# Redesigning an antibody interface on transketolase

The target was transketolase, possibly a single domain of it: MECIVRHSVDDKVTVIAAGVTLHEALLAADELARKDIAIRVIDLFTVKPLDVITIITSAKATGGRVVTVEDHHPEGGIGEAVCAAVAMEPDIVVEQLAVVGVPRSGRSSELLNMFGIGASQIIQAVENLLEMD

The starting design was an antibody Fv: VH: EVKLVESGGDLVKPGGSLKLSCAASGFTSKIGPMSWVRQTPDKRLEWVATITIRGSKTYYPDSVKGRFTISRDNAKNTLYLQMSSLKSEDTAMYYCAREQYEDDEVRFYWGQGTTVTVSS VL: DIELTQSPSSLTVTAGEKVTMSCKSSQSLLKEYSGVIYLTWYQQKPGQPPKLLIYWASNRASGVPDRFTGSGSGRDFTLTISSVQAEDLAVYYCQNTYGIRWTFGAGTKLELK

In silico complex, binder last:
């Protein structure tokens, strides 16, 4: 069972995070709230197997806008699992943030930012999805 | 290099109108919120307006609401403040300001300001 | 709106002294999900715009010397200068950045004897 760790009635985007990226997603959520943008945060790492119903329900509640963020390469990761889960649903867009290239060492916010999976990249992904409307 | 440059400050009479501009350059994100903050002669800082990412929502304190209008032209990277029904208490240095979270740091940018004087 | 009360309004000190100034908020500036405390400190010298010193209550902005330390939690905040230098003579402001509606303290003026 996936855990919705942050939500409101006016959420515009669903952000799905796990492990070290959860803190970055919560930081992004607080920063976006200061800009009057509400987002929903799901902690995927606390529940296995994947809860497809929770993911689809949240995606629909937030206008079909989803961001996934993970500290692994894209193959076999959270982004691919979420994309598969929503594949039959109309009007759901998923933007995937994952590590590409060199294996990581350390997981400070500075390293996460360098790999494109930090709070600032999550904020940018949310803003980009909202711009599509 | 990030720059914010205000212009349009002037001496005006009470009841008058004035439009301030802020030219922005060097930002990596083009769609973040932008704000005006004023500093009165007694050196107090007061927030006076914010406009959101796409410019669809605007926010004001009660002291200027209904008299000031913030707007932006994203194609020109320019922020505006239209001031009307000016009062002597609107006399201040007006700064354009932008807060960003980037590169795992908070950055807060201020222009050099433009002076508005409202007197008879 | 969130009110910020700064004290003292001014300080006169000798170079090399430790200086402490206070900012008190009428409401908590803590965002519970991230644990971030949205209190900002600025330094302003005559004829200049405010300069960011401290963000999130305790993080020094880039280029700010180690002698500046922000601390506090909840509603009570402190800026400390461990050994005042001549270039530190300025007015210091705290700011609430909890949401869109920014509010500022009245400032603490630091002067050298």
């Amino acid at each position: 069972m996936e855990c919705i760790v942050r939500h409101s009635v006016d959420d515009k985007v669903t952000v799905i995070a796990a492990g070290v990226t959860l803190h970055e997603a919560l930081l992004a959520a607080d920063e976006l709230a200061r800009k009057d943008i509400a987002i929903r945060v799901i902690d995927l790492f606390t529940v296995k197997p994947l809860d497809v119903i929770t993911i689809i329900t949240s995606a629909k509640a937030t206008g079909g806008r989803v961001v996934t963020v993970e500290d692994h390469h894209p193959e076999g990761g959270i982004g691919e699992a979420v994309c598969a889960a929503v594949a039959m649903e109309p009007d759901i867009v998923v933007e995937q943030l994952a590590v590409v290239g060199v294996p990581r060492s350390g997981r400070s916010s500075e390293l996460l930012n360098m790999f494109g999976i930090g709070a600032s990249q999550i904020i940018q992904a949310v803003e980009n999805l909202l711009e599509m409307d | 290099e990030v720059k914010l440059v205000e212009s349009g400050g002037d001496l005006v009479k009470p009841g008058g109108s004035l439009k301030l501009s802020c030219a922005a350059s060097g930002f990596t994100s083009k769609i973040g919120p932008m704000s005006w903050v004023r500093q009165t002669p007694d050196k107090r800082l007061e927030w006076v307006a914010t406009i959101t990412i796409r410019g669809s929502k605007t926010y004001y304190p009660d002291s200027v609401k209904g008299r000031f209008t913030i707007s932006r032209d994203n194609a020109k990277n320019t922020l505006y403040l239209q001031m009307s029904s000016l009062k002597s208490e609107d006399t201040a240095m007006y700064y354009c300001a932008r807060e960003q979270y980037e590169d795992d740091e908070v950055r807060f940018y201020w222009g050099q300001g433009t002076t508005v004087t409202v007197s008879s | 709106d969130i009110e910020l009360t700064q004290s003292p309004s001014s300080l006169t000190v000798t170079a090399g002294e430790k200086v402490t100034m206070s900012c008190k908020s009428s409401q908590s500036l803590l965002k519970e999900y991230s644990g971030v405390i949205y209190l900002t400190w600025y330094q302003q010298k005559p004829g200049q715009p405010p300069k960011l010193l401290i963000y999130w209550a305790s993080n020094r902005a880039s280029g700010v010397p180690d002698r500046f330390t922000g601390s506090g939690s909840g509603r009570d905040f402190t800026l400390t200068i461990s050994s005042v230098q001549a270039e530190d003579l300025a007015v210091y402001y705290c700011q609430n950045t909890y949401g869109i509606r920014w509010t500022f303290g009245a400032g603490t003026k630091l002067e050298l004897k």

The site centred on a helix carrying L27, D30, E31, R34 and K35, the following loop with D36 and I37, and helical stretches spanning S109 to E131. Antibody residues are marked HC (heavy chain) or LC (light chain) and numbered sequentially along each chain; unmarked residues belong to the target. All structures and binding effects here were computed, and none should be taken as an experimental result.

## Polar contacts across the site

Against the starting design, HC Y59F + LC Y38I lost on predicted binding. HC Y59 had hydrogen-bonded to D36, while LC Y38 bonded to E31 and lay against R34. Neither replacement has a hydroxyl to keep those bonds, a plausible cause, though the variant could not be placed reliably.

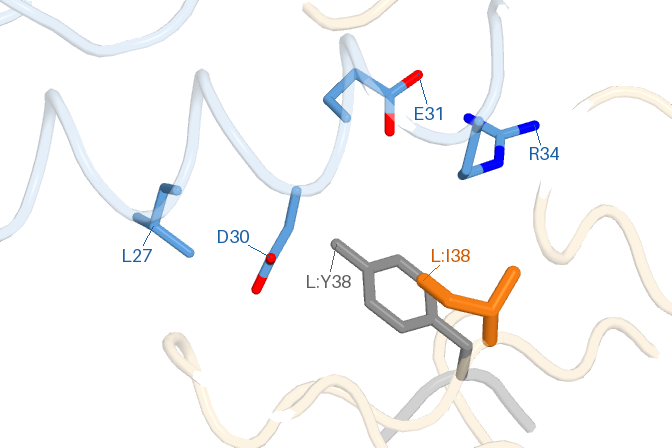
LC Y38I near L27, D30, E31 and R34, with the old side chain gray, the new one orange and target residues blue. Dashes in these pictures mark polar contacts in a single prediction; the description keeps to bonds found in a majority of the models.

Modelling HC D103N + LC S34T suggested poorer binding. HC D103 had only grazed N113 and S120, but LC S34 nestled against L27 and held D30 through side-chain and backbone hydrogen bonds. Threonine's extra methyl may have crowded that spot; the new contacts were uncertain.

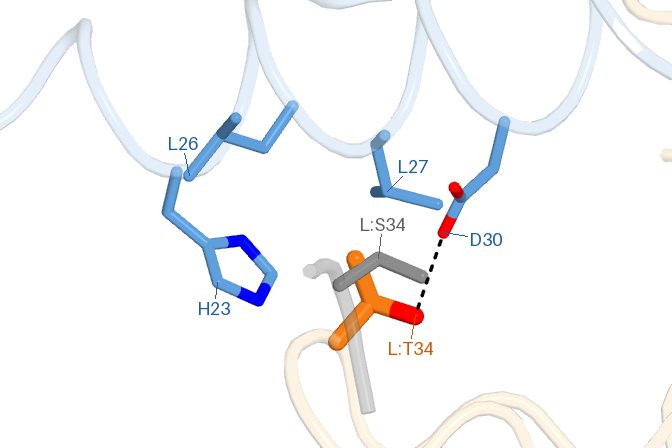
LC S34T beside H23, L26, L27 and D30.

For HC D104N + LC Y38E, predicted affinity was compromised, with no dependable pose. HC D104 had merely brushed S109, E110 and N113. The likelier problem was glutamate at LC 38, replacing a hydrogen-bond donor to E31 with a like charge.

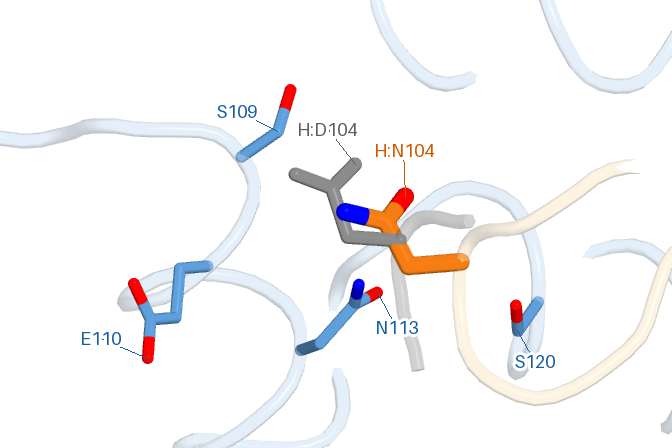
HC D104N near S109, E110, N113 and S120.

With LC Y33D + LC S34N, expected binding went down and the placement became unclear. Aspartate offered little to L26, where the tyrosine ring had rested, and asparagine may have been too long to keep serine's bonds to D30.

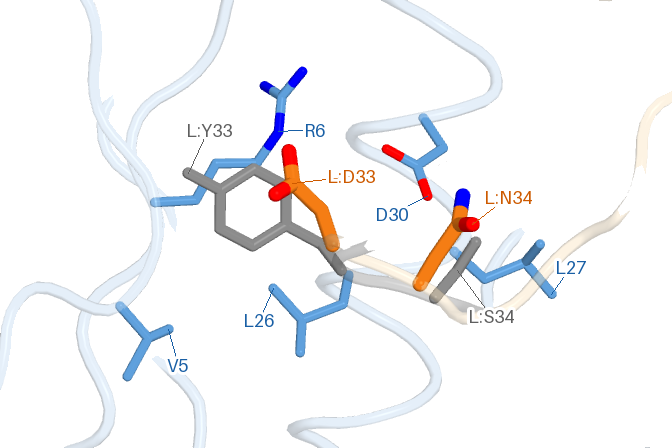
LC Y33D + LC S34N laid onto the earlier pose, with V5, R6, L26, L27 and D30.

HC Y59L + LC Y98K was predicted to lose to the starting design on binding, and no clear complex emerged. Leucine could not hydrogen-bond to D36, and lysine put a positive charge where LC Y98 had skimmed R34. Either could have hurt.

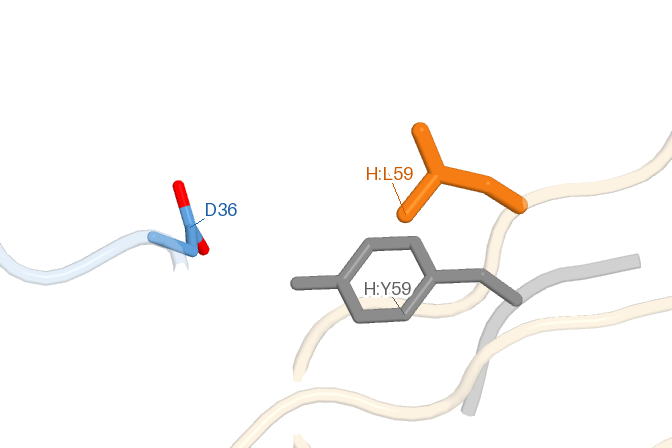
HC Y59L beside D36.

## Around R34, K35 and the last helix

Modelling HC I31F + HC E99D suggested much better binding, and this became the current lead. HC I31 had leaned on E127; the larger phenylalanine lay against E131. The shorter acid at HC 99 kept both the salt bridge to R34 and the awkward proximity to E31. Elsewhere, HC D104 gained a hydrogen bond to S109, while LC I100 met K35 and made a backbone-to-backbone bond with R34. The whole antibody may have seated better, though neither change was tested alone.

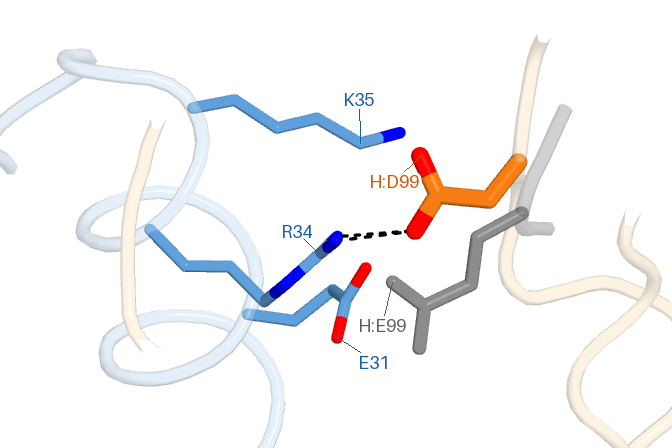
HC E99D with E31, R34 and K35.

Predicted affinity for HC D99Y + LC G99P was severely compromised, leaving no credible pose. Tyrosine removed the charge paired with R34 and added bulk. Proline may also have distorted the loop where LC G99 had grazed that same arginine.

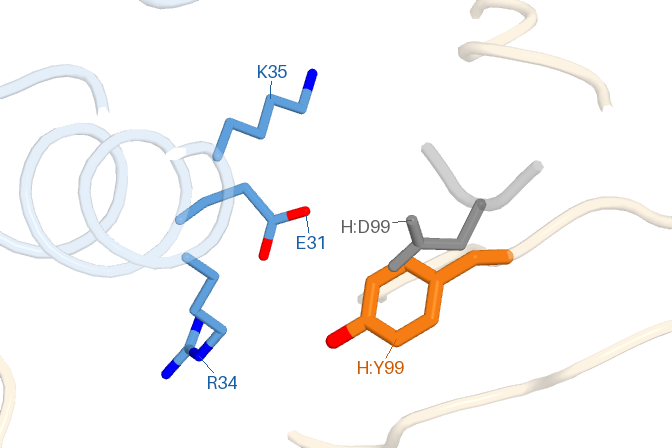
HC D99Y with E31, R34 and K35.

With HC I53M + HC R54H, expected binding stayed put, so the current lead stood. HC I53 had touched I37, and HC R54 had bonded to the L130 backbone and formed a salt bridge with D133. Both replacements only brushed E131, and HC Y59 lost its packing against D36. These contacts apparently contributed little overall.

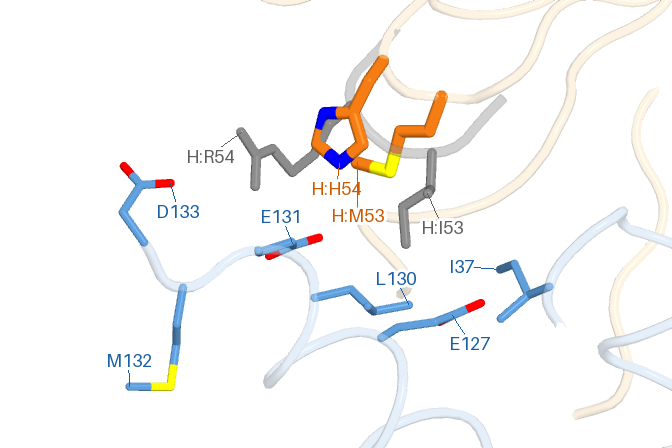
HC I53M + HC R54H near I37, E127 and L130 through D133.

Against the current lead, HC G32D + HC D103N won on predicted binding, and both changes were kept. HC G32 had made no lasting contact; aspartate formed a salt bridge with K35, despite sitting near the like-charged E127. HC N103 made a backbone hydrogen bond to S120, previously just a glancing contact. HC F31 also reached I37, and HC D99 no longer sat close to E31, though HC K57 lost its salt bridge to D36. HC D103N's earlier loss may therefore have come from its partner, LC S34T.

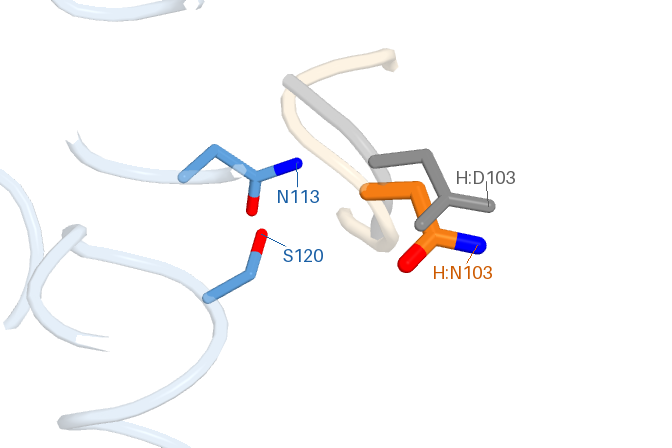
HC D103N beside N113 and S120.

Modelling HC D104Y + LC T97Q suggested far poorer binding, without a settled pose. HC D104 by now fitted against S109 and N113 with a backbone bond to S120, perhaps leaving no room for a ring. Glutamine may have disturbed the backbone bond from LC T97 to R34.

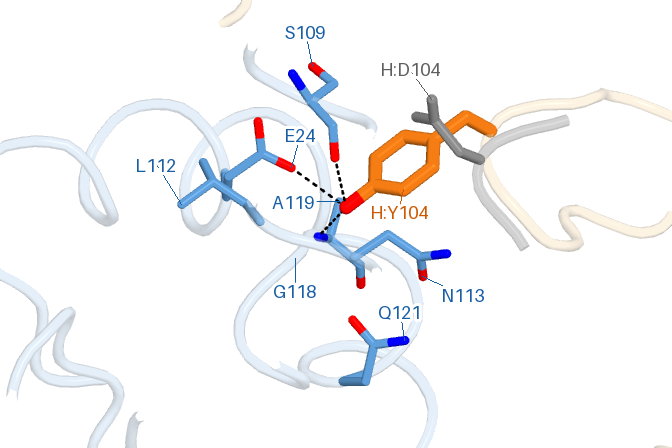
HC D104Y among E24, S109, L112, N113, G118, A119 and Q121.

For HC F31L + HC D32F, predicted affinity was badly compromised. HC F31 had spanned I37, E127, L130 and E131, a patch leucine might cover less fully, and phenylalanine at HC 32 could not pair with K35. The new arrangement was unresolved.

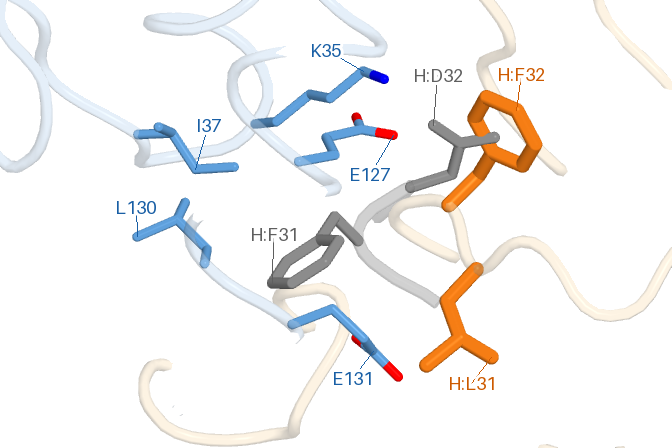
HC F31L + HC D32F laid onto the earlier pose, with K35, I37, E127, L130 and E131.

With HC I53M + HC R54S, computed binding held about level, and neither change was adopted. Methionine rested against D36 as isoleucine had. HC R54 by then only skimmed L130 and E131, so serine's lack of contact apparently cost little.

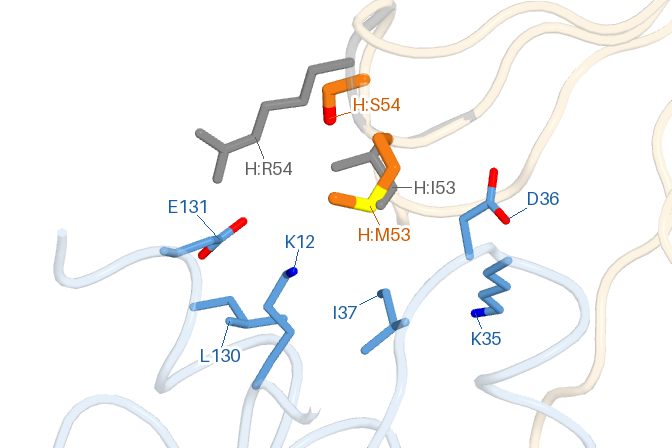
HC I53M + HC R54S near K12, K35, D36, I37, L130 and E131.

## CDR-H1 and CDR-L1

HC D32G + LC S34L was predicted to lose heavily to the current lead, with no reliable placement. Glycine gave up the K35 salt bridge, and leucine could not supply serine's side-chain bond to D30. Earlier leads had docked with HC G32, which casts more suspicion on the leucine.

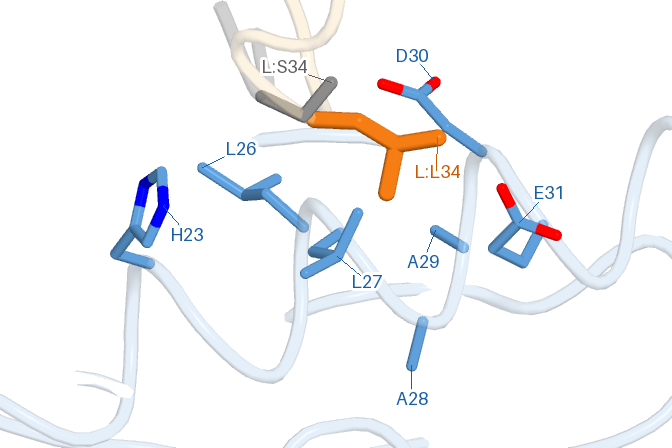
LC S34L laid onto the earlier pose, with H23 and L26 through E31.

Modelling HC F31E + LC S34Y suggested much weaker binding and gave no trustworthy complex. Glutamate replaced a well-packed ring with a negative charge near E127 and E131. Tyrosine was probably too large for serine's niche by L27 and D30.

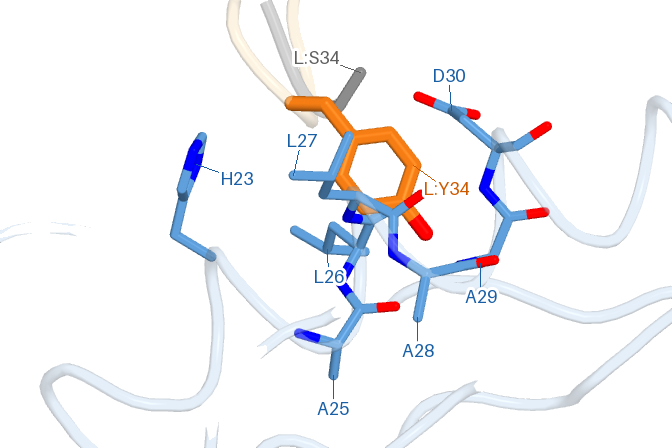
LC S34Y laid onto the earlier pose, with H23 and A25 through D30.

## CDR-H3 and the helices around S120

For HC Y101F + HC D104N, predicted affinity improved, making this the current lead. Phenylalanine kept tyrosine's contacts with E31, A119, S120 and I123 and added L27. HC N104 retained aspartate's contacts with N113 and the S120 backbone bond, adding hydrogen bonds to the E24, S109 and S120 side chains and the backbone of S109, A119 and S120. An amide can donate bonds where a carboxylate cannot, which probably suited this pocket, though the two changes share the credit. HC K30 lost a salt bridge to E131.

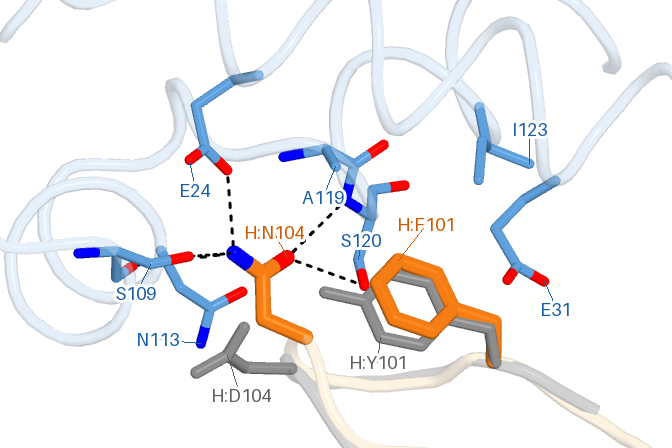
HC Y101F + HC D104N with E24, E31, S109, N113, A119, S120 and I123.

With HC F31W + HC F101H, expected binding fell sharply and the pose became uncertain. Tryptophan may have overfilled the patch by I37 and L130, while the smaller, more polar histidine probably suited L27, A119 and I123 less well.

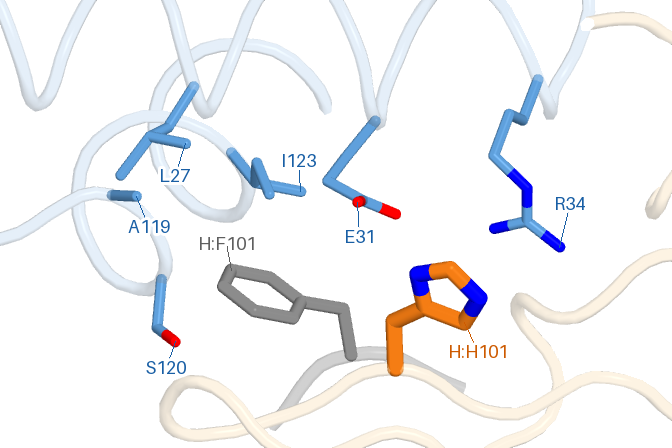
HC F101H among L27, E31, R34, A119, S120 and I123.

## Beside R34 and K35

Against the current lead, HC P33E + LC Y98L lost on predicted binding by a wide margin. HC P33 had sat against K35, whereas glutamate only brushed R34 and K35, forming no salt bridge. Leucine grazed R34 as tyrosine had. HC F31 lost L130 and HC T52 lost its hydrogen bond to D36, although HC K57 regained its salt bridge there. Proline may have been holding CDR-H1 in shape.

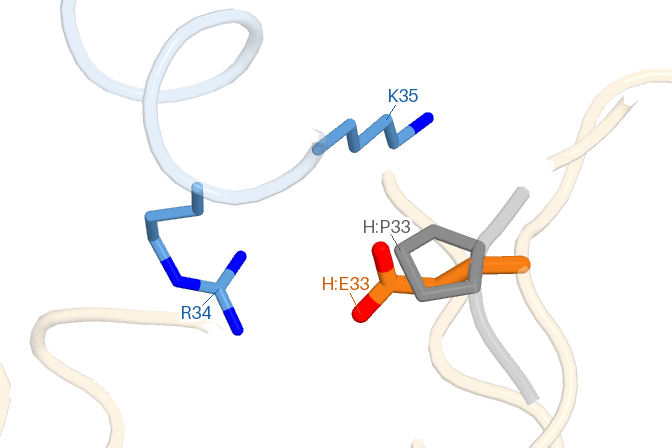
HC P33E beside R34 and K35.

## What the target wants

The best design carried HC I31F + HC G32D + HC E99D + HC Y101F + HC D103N + HC D104N. It had a confidently modelled interface and was predicted to bind far better than the start.

Its sequence: VH: EVKLVESGGDLVKPGGSLKLSCAASGFTSKFDPMSWVRQTPDKRLEWVATITIRGSKTYYPDSVKGRFTISRDNAKNTLYLQMSSLKSEDTAMYYCARDQFENNEVRFYWGQGTTVTVSS VL: DIELTQSPSSLTVTAGEKVTMSCKSSQSLLKEYSGVIYLTWYQQKPGQPPKLLIYWASNRASGVPDRFTGSGSGRDFTLTISSVQAEDLAVYYCQNTYGIRWTFGAGTKLELK

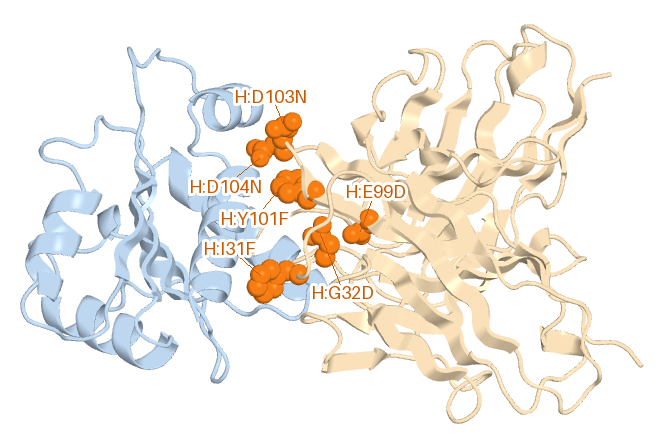
The final complex, with the target pale blue, the antibody pale orange and changed side chains as orange spheres.

Because changes came in pairs, preferences at single positions are inferences. The predictions favor phenylalanine at HC 31, against I37 and the last helix, and at HC 101, between L27 and I123. They favor short acids at HC 32 and HC 99 to meet K35 and R34, and neutral amides at HC 103 and HC 104 near S120.

They also favor keeping HC P33, a small serine at LC 34 for D30, and the hydrogen-bonding tyrosines at HC 59 and LC 38 for D36 and E31. HC 53 and HC 54 looked tolerant. The things to avoid appear to be extra bulk at LC 34, HC 99 or HC 104, and acids at LC 38 or HC 31, where they would face the target's glutamates.